# Mutating a nanobody against a Bacillota transglycosylase

The target is a transglycosylase from Bacillota, or possibly one domain of it. Its site spans helices, strands and neighbouring loops, and mixes hydrophobic side chains with charged ones.

Target sequence: MKNTYCDKCKKGFIVEVKSEQLEGNIERVYFTCPHCGEDYTSYYTNVLVQIKQRKVRELAEKFEKERNPLKAEKIFKQYQKAKKTVGEEMEKLRKRIQASTN

Starting nanobody (VHH) sequence: QVQLQESGGGLVQAGGSLRLSCTTSGLTFILYELSWFRQAPGEEREFVGAIRWIDGSTDYADSVKGRFTISRDNAKNTFYLQMNSLKTEDTAVYYCAAKDLLLNPNRVLYDYWGQGTQVTVSS

A model of the two together, with the target as the first chain:
């Protein structure tokens, strides 16, 4: 169960996440306010983003399990770099879609 | 598969204290922001506070600042809501929630929720 508040009408609601396929094998994940119909994009994704996200999750799991401080520090640095790359890639997708709709 | 379960709710007199627990499974803490919400009868669910794993930073609703504290114990896969100086207005079902920071870096959307625990503050 996911809860949020609508920025437009200020009413709370349970989020029902939806997805749609866009050009270029890009997926838009979104939801709508059931009270006013306002449309909210949660994020855009594609296969490349998902592959990079899988790597971040693997590094996070390794970091959490590692007991050796030197190895943990190395894993954490790899995690931070991988996470930054995912953020940059997702931002590129967002900008590309917004530019094509303007 | 991420699961959250609240415990520690109950009846307490105004001015008293109570500590809620949220036990997690399947959650890699560094990937999540962890939060408490509450819902009183006939009202919308209200944000109470959040904690981020990476730096331990916390954020609280104005109505609870100075009275409530969020903390975590990673060895027990648990995070807590310490509620002090309780008021009758704090009576609600309290929910813990987790937001996946990797999926939605630009929006506030909580992906996993517990079932809730009742807190009743009597005058």
């Amino acid at each position: 169960m996911k809860n949020t508040y609508c920025d437009k009408c200020k009413k709370g609601f349970i989020v029902e996440v939806k997805s749609e396929q866009l050009e270029g094998n890009i997926e838009r994940v979104y939801f709508t306010c059931p009270h006013c119909g306002e449309d909210y994009t949660s994020y855009y994704t594609n296969v490349l983003v998902q592959i990079k996200q899988r790597k971040v999750r693997e590094l996070a799991e390794k970091f959490e399990k590692e007991r050796n401080p030197l190895k943990a520090e190395k894993i954490f640095k790899q995690y931070q770099k991988a996470k930054k790359t995912v953020g940059e890639e997702m931002e590129k997708l967002r900008k590309r879609i917004q530019a094509s709709t303007n | 598969q991420v699961q959250l379960q609240e415990s520690g709710g109950g009846l307490v007199q105004a001015g008293g204290s109570l500590r809620l627990s949220c036990t997690t499974s399947g959650l890699t803490f560094i990937l999540y922001e962890l939060s408490w919400f509450r819902q009183a009868p006939g009202e919308e669910r209200e944000f109470v506070g959040a904690i981020r794993w990476i730096d331990g930073s916390t954020d609280y609703a104005d109505s609870v600042k100075g009275r409530f504290t969020i903390s975590r114990d990673n060895a027990k896969n648990t995070f807590y809501l310490q509620m002090n100086s309780l008021k009758t207005e704090d009576t609600a079902v309290y929910y813990c929630a987790a937001k996946d920071l990797l999926l939605n870096p630009n929006r506030v959307l909580y992906d996993y929720w517990g079932q809730g625990t009742q807190v009743t503050v009597s005058s």

All structures and binding changes here are a computer model's predictions, not measurements. Residues are numbered sequentially along each chain, without an antibody numbering scheme. Mutations are always in the binder, whose three recognition loops are CDR1, CDR2 and CDR3. Each mutant is compared with the parent, the best design so far.

## Mutant 1

What does Leu103→Phe do in CDR3?

It is predicted to diminish binding and is dropped. Leu103 rests against target Tyr43, whereas the mutant cannot be placed reliably. The rigid ring may fit these surroundings less well than leucine.

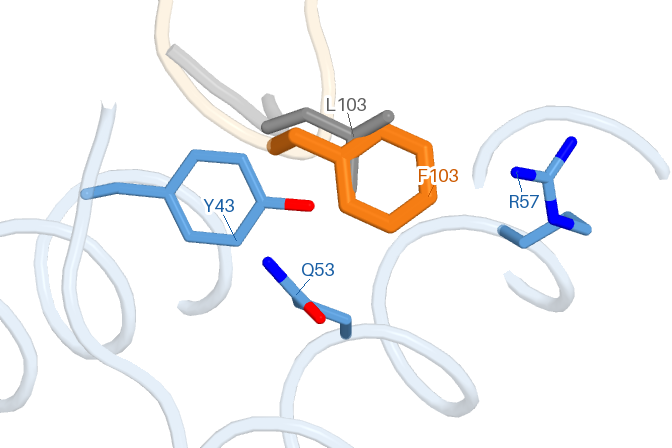
Leu103→Phe, with the old side chain gray, the new one orange, and target Tyr43, Gln53 and Arg57 blue. Dashes in these pictures mark polar contacts in a single prediction; some don't hold up in repeat predictions, and the text doesn't count them.

## Mutant 2

How does Pro105→Arg fare in CDR3?

This mutation is predicted to boost binding, and the mutant becomes the parent. Pro105 has no lasting contact with the target, and Arg105 only grazes target Ser42. So light a touch explains little, though removing proline's ring may let the loop settle more comfortably.

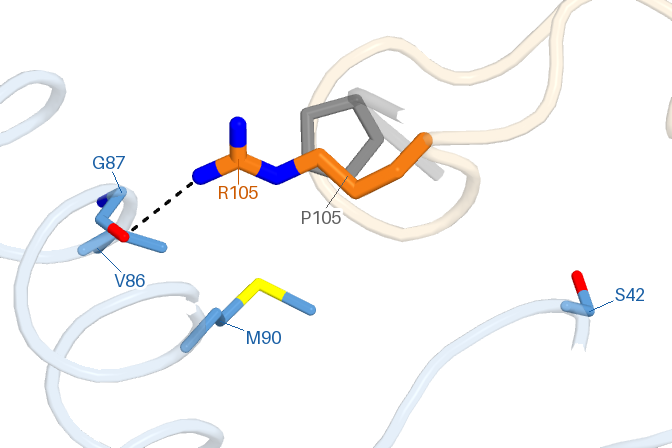
Pro105→Arg with target Ser42, Val86, Gly87 and Met90.

## Mutant 3

What follows from Phe29→Leu in CDR1?

Predicted binding stays about level, so the parent stands. Both residues hydrogen-bond to target Glu64 through their backbone, which may be why the swap matters little. Elsewhere, binder Ile54 gains contact with target Tyr79 and binder Leu102 with target Val86, while binder Arg45 leaves target Asn3.

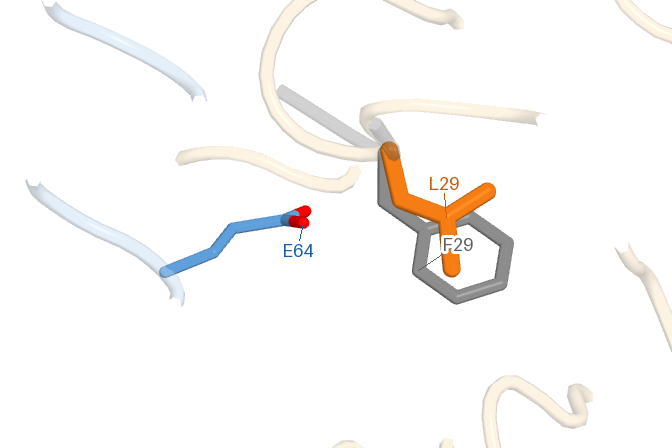
Phe29→Leu with target Glu64.

## Mutant 4

What is the effect of Tyr32→Arg in CDR1?

It is predicted to diminish binding sharply and is discarded. Tyr32 only brushes target Arg57, and the mutant's position is uncertain. One plausible cause is repulsion between the new positive charge and that target arginine.

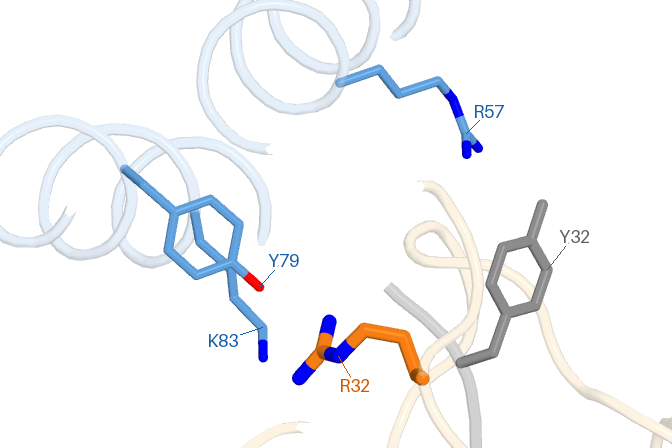
Tyr32→Arg laid onto the parent's pose, with target Arg57, Tyr79 and Lys83.

## Mutant 5

How do Leu102→Phe, Val108→Ile and Tyr110→Ile act together in CDR3?

They are predicted to diminish binding greatly, and none is kept. Leu102 lies against target Gln53, Val56 and Arg57, with a backbone hydrogen bond to that glutamine. Val108 and Tyr110 only skim target Asn3 and Lys2, respectively. Crowding at the well-connected position 102 is a reasonable suspect, but the mutant has no dependable structure and the mutations cannot be separated.

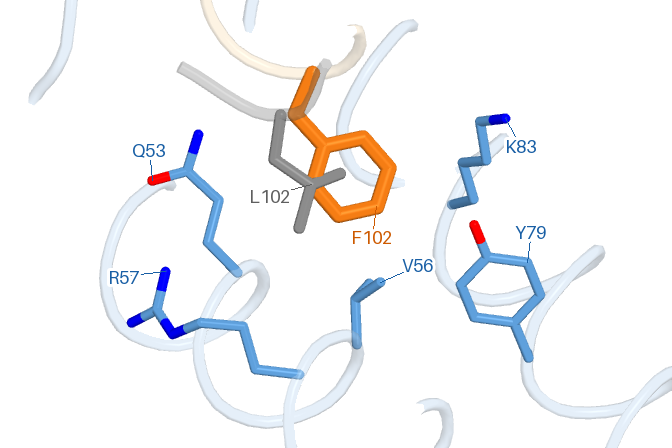
Leu102→Phe with target Gln53, Val56 and Arg57.

## Mutant 6

What happens with Asp111→Gln in CDR3?

The swap is predicted to diminish binding, so aspartate stays. Asp111 forms a salt bridge with target Lys2. Neutral glutamine cannot supply that charge pairing, a likely reason for the loss, although the mutant's contacts are unresolved.

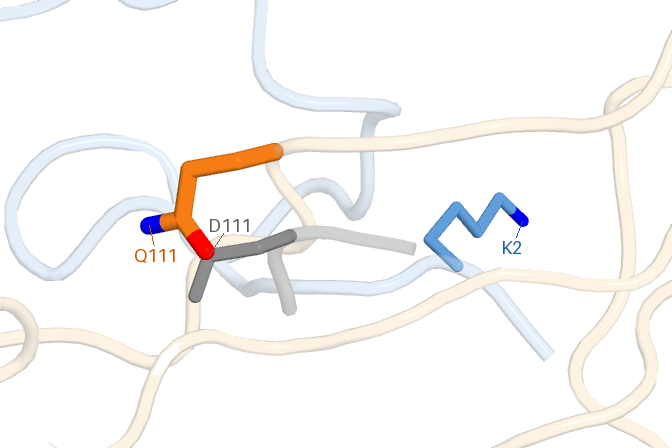
Asp111→Gln with target Lys2.

## Mutant 7

What comes of Ile54→Trp in CDR2 with Leu103→Tyr and Asn104→His in CDR3?

Modelled binding is essentially unchanged, and the parent remains. Trp54 keeps the contact with target Phe76, as Tyr103 does with target Tyr43. Where Asn104 grazes target Ser42 and Tyr43, His104 meets target Gly87 and Met90 and hydrogen-bonds through its backbone to target Arg94. Two losses may offset this: binder Phe29's bond to target Glu64 and binder Arg45's contact with target Asn3.

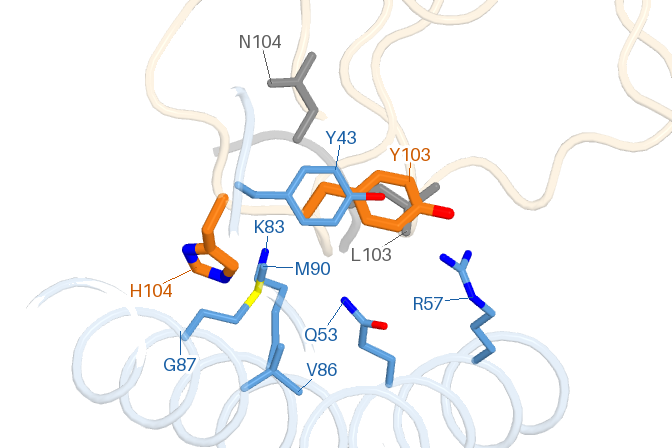
Asn104→His and Leu103→Tyr, with the old binder laid onto the new pose beside target Tyr43, Gly87 and Met90.

## Mutant 8

How does Thr28→Leu in CDR1 combine with Asp100→Gly and Leu103→Ile in CDR3?

The set is predicted to diminish binding severely and is dropped. In the parent, Thr28 sits against target Ala60 and Glu64, Asp100 forms a salt bridge with target Arg57, and Leu103 meets target Tyr43. Glycine removes the charge and may loosen the loop, but the mutant's placement is doubtful and any of the three could contribute.

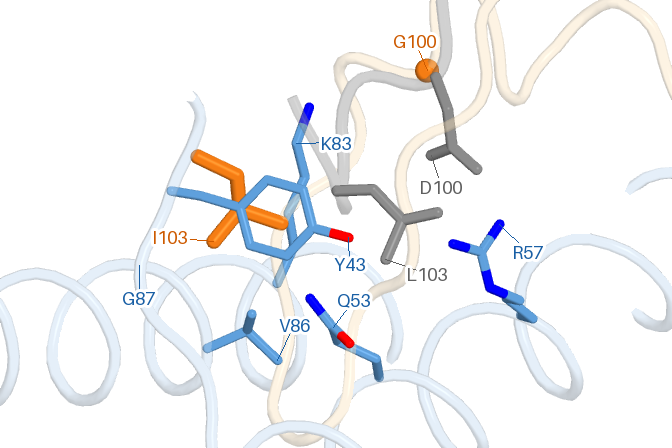
Leu103→Ile and Asp100→Gly laid onto the parent's pose, with target Tyr43, Gln53 and Arg57.

## Mutant 9

What does Leu103→Arg do in CDR3?

Arginine is predicted to diminish binding steeply, so leucine stays. No trustworthy model of the complex emerges. A charged group probably substitutes poorly for leucine's hydrophobic contact with target Tyr43, especially with target Arg57 nearby.

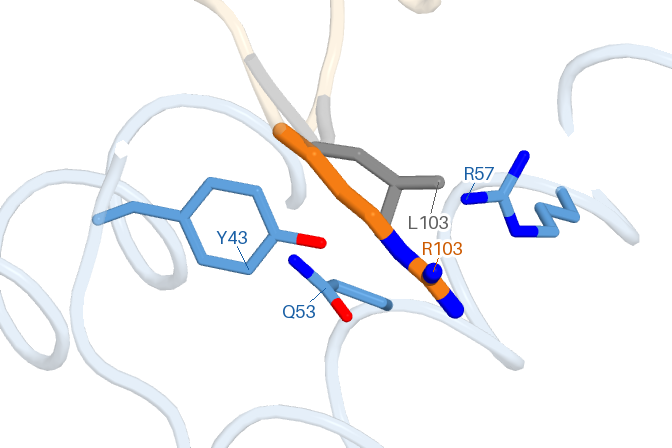
Leu103→Arg with target Tyr43, Gln53 and Arg57.

## Mutant 10

What about Leu27→Trp in CDR1 with Leu103→Val and Leu109→His in CDR3?

Together they are predicted to diminish binding greatly, and the parent is retained. Leu27 hardly reaches target Glu64, but Leu103 contacts target Tyr43, and Leu109 nestles against target Val15 and Phe31. Shortening one hydrophobic contact and making another more polar could both hurt, though the mutant's arrangement is unclear and no single cause is isolated.

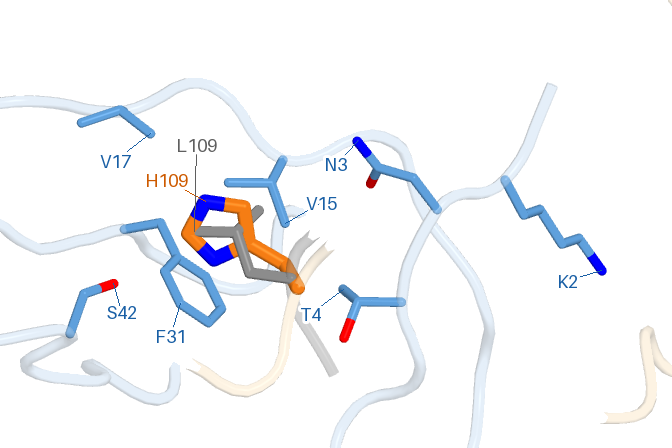
Leu109→His with target Val15, Val17, Phe31 and Ser42.

## Mutant 11

How does Leu109→Pro fare in CDR3?

It is predicted to diminish binding sharply and is set aside. The model cannot settle on how this mutant sits. Proline probably gives up leucine's reach to target Val15 and Phe31, and it may also distort the backbone.

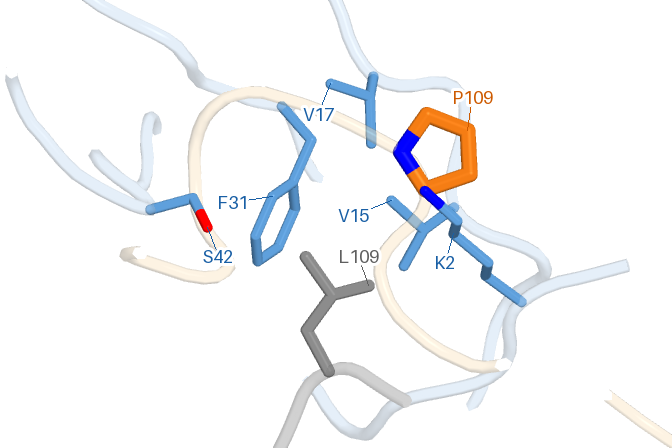
Leu109→Pro laid onto the parent's pose, with target Val15, Val17 and Phe31.

## Mutant 12

What follows from Arg52→Gly in CDR2?

Computed binding hardly moves, and the mutation is not kept. Arg52 sits near another positive charge, target Lys83, while Gly52 makes no consistent contact. Any relief from repulsion may be cancelled as binder Phe29 loses its bond to target Glu64 and binder Arg45 parts from target Asn3.

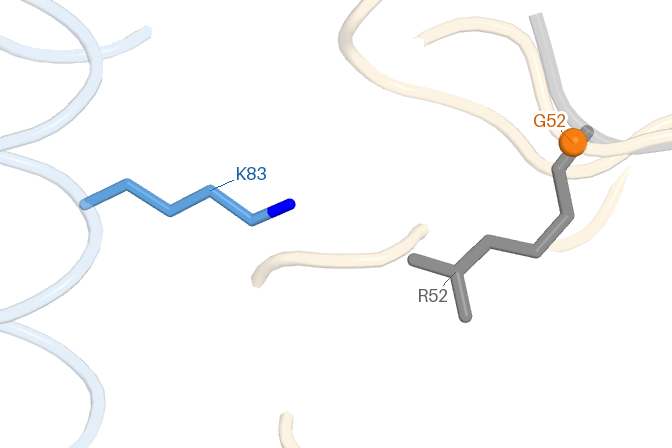
Arg52→Gly with target Lys83.

## Mutant 13

What do Phe29→Tyr, Trp53→Tyr and Asn106→Ser, one in each CDR, do together?

They are predicted to diminish binding and are dropped. In the parent, Phe29's backbone bonds to target Glu64, Trp53 leans on target Phe63, and Asn106 brushes target Thr41 and Ser42. None of the replacements holds a stable contact. The binder also shifts, separating its Leu31, Arg45 and Asp111 from target Arg57, Asn3 and Lys2, respectively. Which mutation drives the shift is unknown.

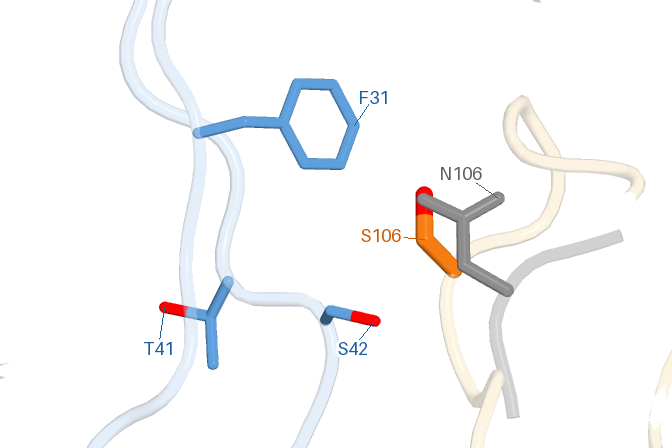
Asn106→Ser with target Phe31, Thr41 and Ser42.

## Mutant 14

What is the effect of Leu109→Tyr in CDR3?

Tyrosine is predicted to boost binding and is carried forward. It keeps leucine's contacts with target Val15 and Phe31, extends to target Val17 and Ser42, and hydrogen-bonds to that serine. Binder Leu102 also gains contact with target Val86. A ring tipped with a hydroxyl seems well suited to a hydrophobic patch with a polar edge.

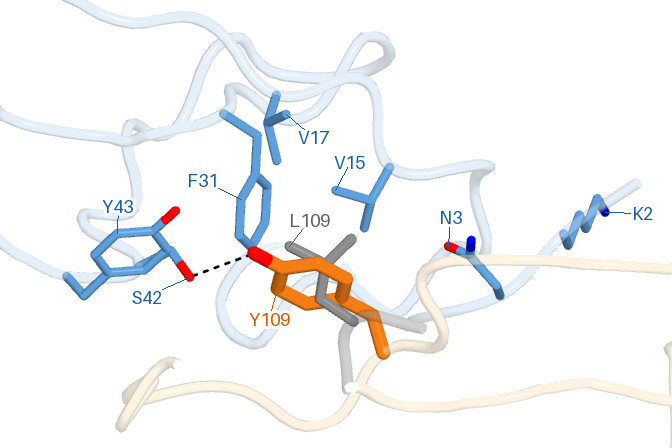
Leu109→Tyr with target Val15, Val17, Phe31 and Ser42.

## Mutant 15

What happens with Tyr109→Phe at the same position?

Removing the hydroxyl is predicted to diminish binding greatly, so tyrosine stays. Phe109 retains only target Phe31, losing target Val15, Val17 and Ser42. The backbone-to-backbone hydrogen bond between binder Asn106 and target Ser42 also disappears. This suggests that the hydroxyl positions both the ring and the neighbouring stretch of loop.

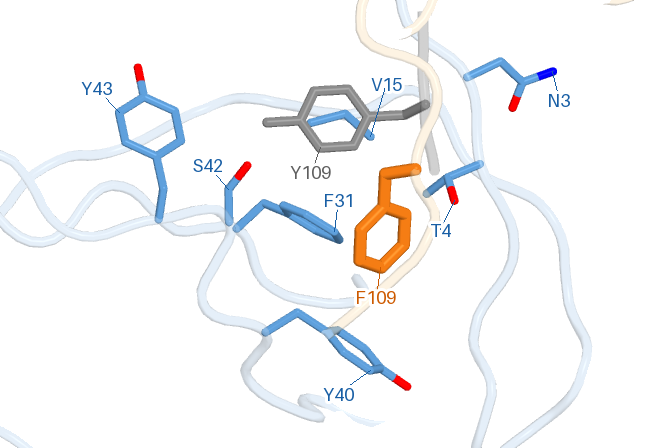
Tyr109→Phe with target Val15, Phe31 and Ser42.

## Mutant 16

How does Ile54→Pro in CDR2 combine with Leu102→Gln and Asn104→Ser in CDR3?

The trio is predicted to diminish binding severely and is discarded. In the parent, Ile54 touches target Phe76, Leu102 lies among target Gln53, Val56, Arg57 and Val86, and Asn104 engages target Met90 and Arg94. Polar glutamine may sit poorly beside the two valines, but the mutant lacks a reliable placement and the other mutations may share the blame.

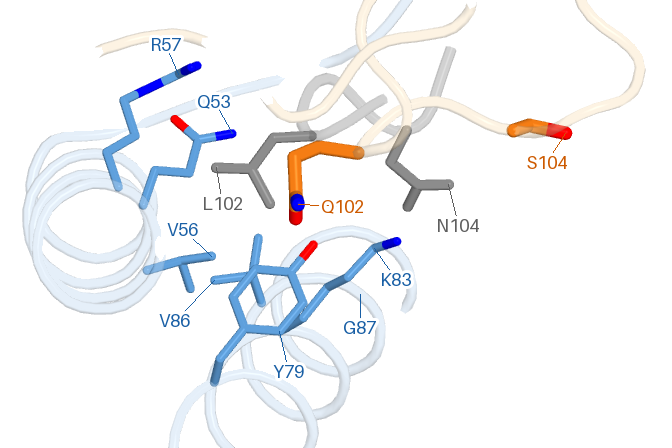
Leu102→Gln and Asn104→Ser laid onto the parent's pose, with target Gln53, Val56, Arg57 and Val86.

## Mutant 17

What does Ile54→Asp do in CDR2?

It leaves predicted binding about the same, and the parent stands. Isoleucine's contact with target Phe76 gives way to a salt bridge with target Lys83, while binder Leu31 loses touch with target Tyr79. The new charge pair appears to roughly balance the lost packing.

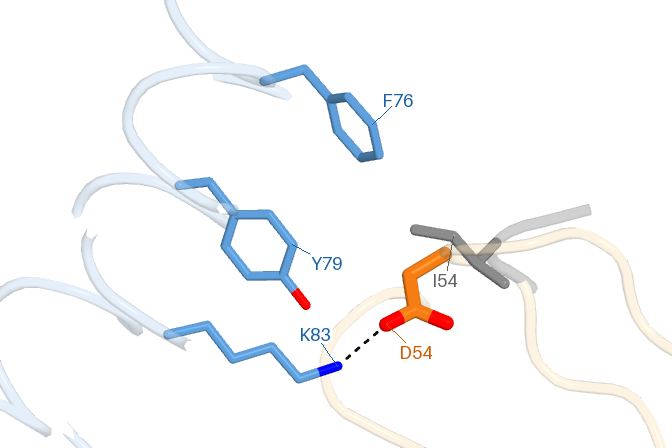
Ile54→Asp with target Phe76, Tyr79 and Lys83.

## Mutant 18

What comes of Phe29→Leu, Ile54→Asp and Leu101→Thr, one in each CDR?

The combination is predicted to boost binding, and all three enter the parent. Leu29 makes a backbone hydrogen bond to target Glu64, which Phe29 only grazes in the outgoing parent. Asp54 preserves the contact with target Phe76 and adds a salt bridge to target Lys83. Thr101 hydrogen-bonds to the same lysine, where Leu101 has no regular partner. Elsewhere, binder Glu44 meets target Tyr5, and binder Tyr110's backbone bonds to target Asn3.

The first two mutations are each about neutral alone, Phe29→Leu in an earlier parent. That hints at a role for Thr101 or for cooperation around the lysine, but threonine is not tested by itself.

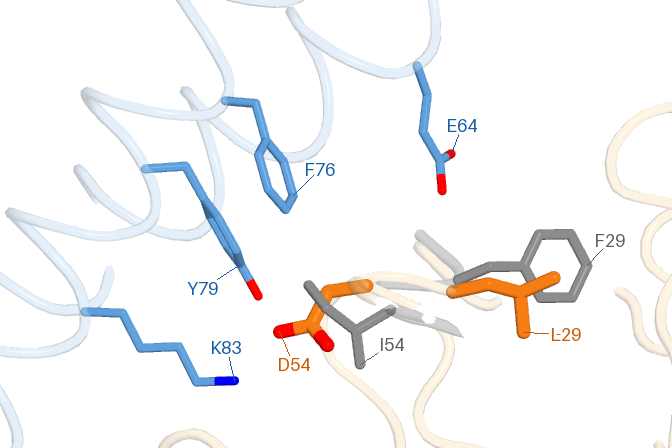
Ile54→Asp and Phe29→Leu with target Glu64, Phe76, Tyr79 and Lys83.

## Mutant 19

How do Ile30→Val in CDR1, Arg52→Asn in CDR2 and Lys99→Leu in CDR3 fare?

Binding is expected to stay much the same, and none is kept. Val30 retains isoleucine's contacts with target Ala60, Phe63 and Tyr79 and adds target Glu64 and Phe76. Positions 52 and 99 have no persistent contact before or after. Binder Gln39 gains a hydrogen bond to target Tyr5, and binder Val108 reaches target Phe31. However, binder Asn106 loses its bond to target Ser42, and binder Arg107 loses target Asp7 and Phe31, so the changes may cancel.

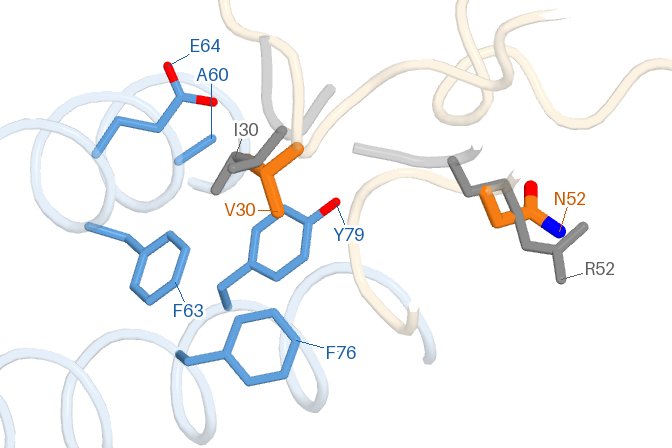
Ile30→Val and Arg52→Asn with target Ala60, Phe63, Glu64, Phe76 and Tyr79.

## The resulting design

Mutant 18 is the best overall, carrying Phe29→Leu, Ile54→Asp, Leu101→Thr, Pro105→Arg and Leu109→Tyr. It is predicted to bind far better than the starting nanobody, and its interface is modelled with confidence.

Final sequence: QVQLQESGGGLVQAGGSLRLSCTTSGLTLILYELSWFRQAPGEEREFVGAIRWDDGSTDYADSVKGRFTISRDNAKNTFYLQMNSLKTEDTAVYYCAAKDTLLNRNRVYYDYWGQGTQVTVSS

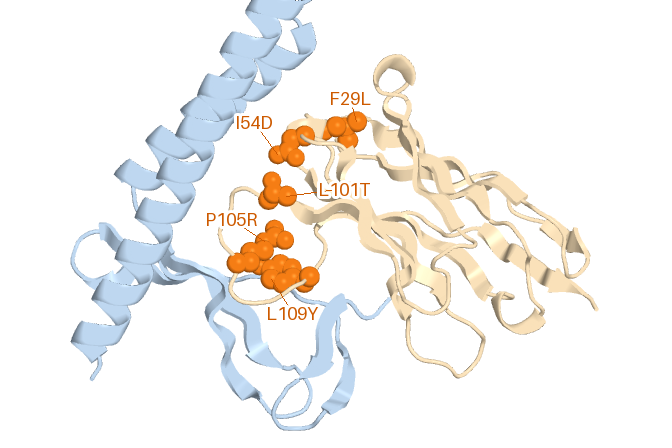
The final complex, with the target pale blue, the binder pale orange, and side chains that differ from the start as orange spheres.

## What does this target want from a binder?

On the target's strands, the predictions favor tyrosine at binder position 109, with its ring against target Val15, Val17 and Phe31 and a hydrogen bond to target Ser42. They favor binder Leu103 against target Tyr43, although tyrosine is tolerated there in one combination.

On the helices, the favored design lays hydrophobic binder Ile30, Leu31 and Leu102 across the surface around target Val56, Ala60 and Tyr79. It meets positive charges with acidic or polar partners: binder Asp100 for target Arg57, and binder Asp54 with Thr101 for target Lys83. Aspartate is also preferred to glutamine at binder position 111, though its salt bridge is not among the final contacts.

The predictions argue against arginine at binder positions 32 and 103, phenylalanine at 103 and 109, and proline at 109. Replacing binder Asp100 or Leu102 also looks risky, although that evidence comes only from combined mutations.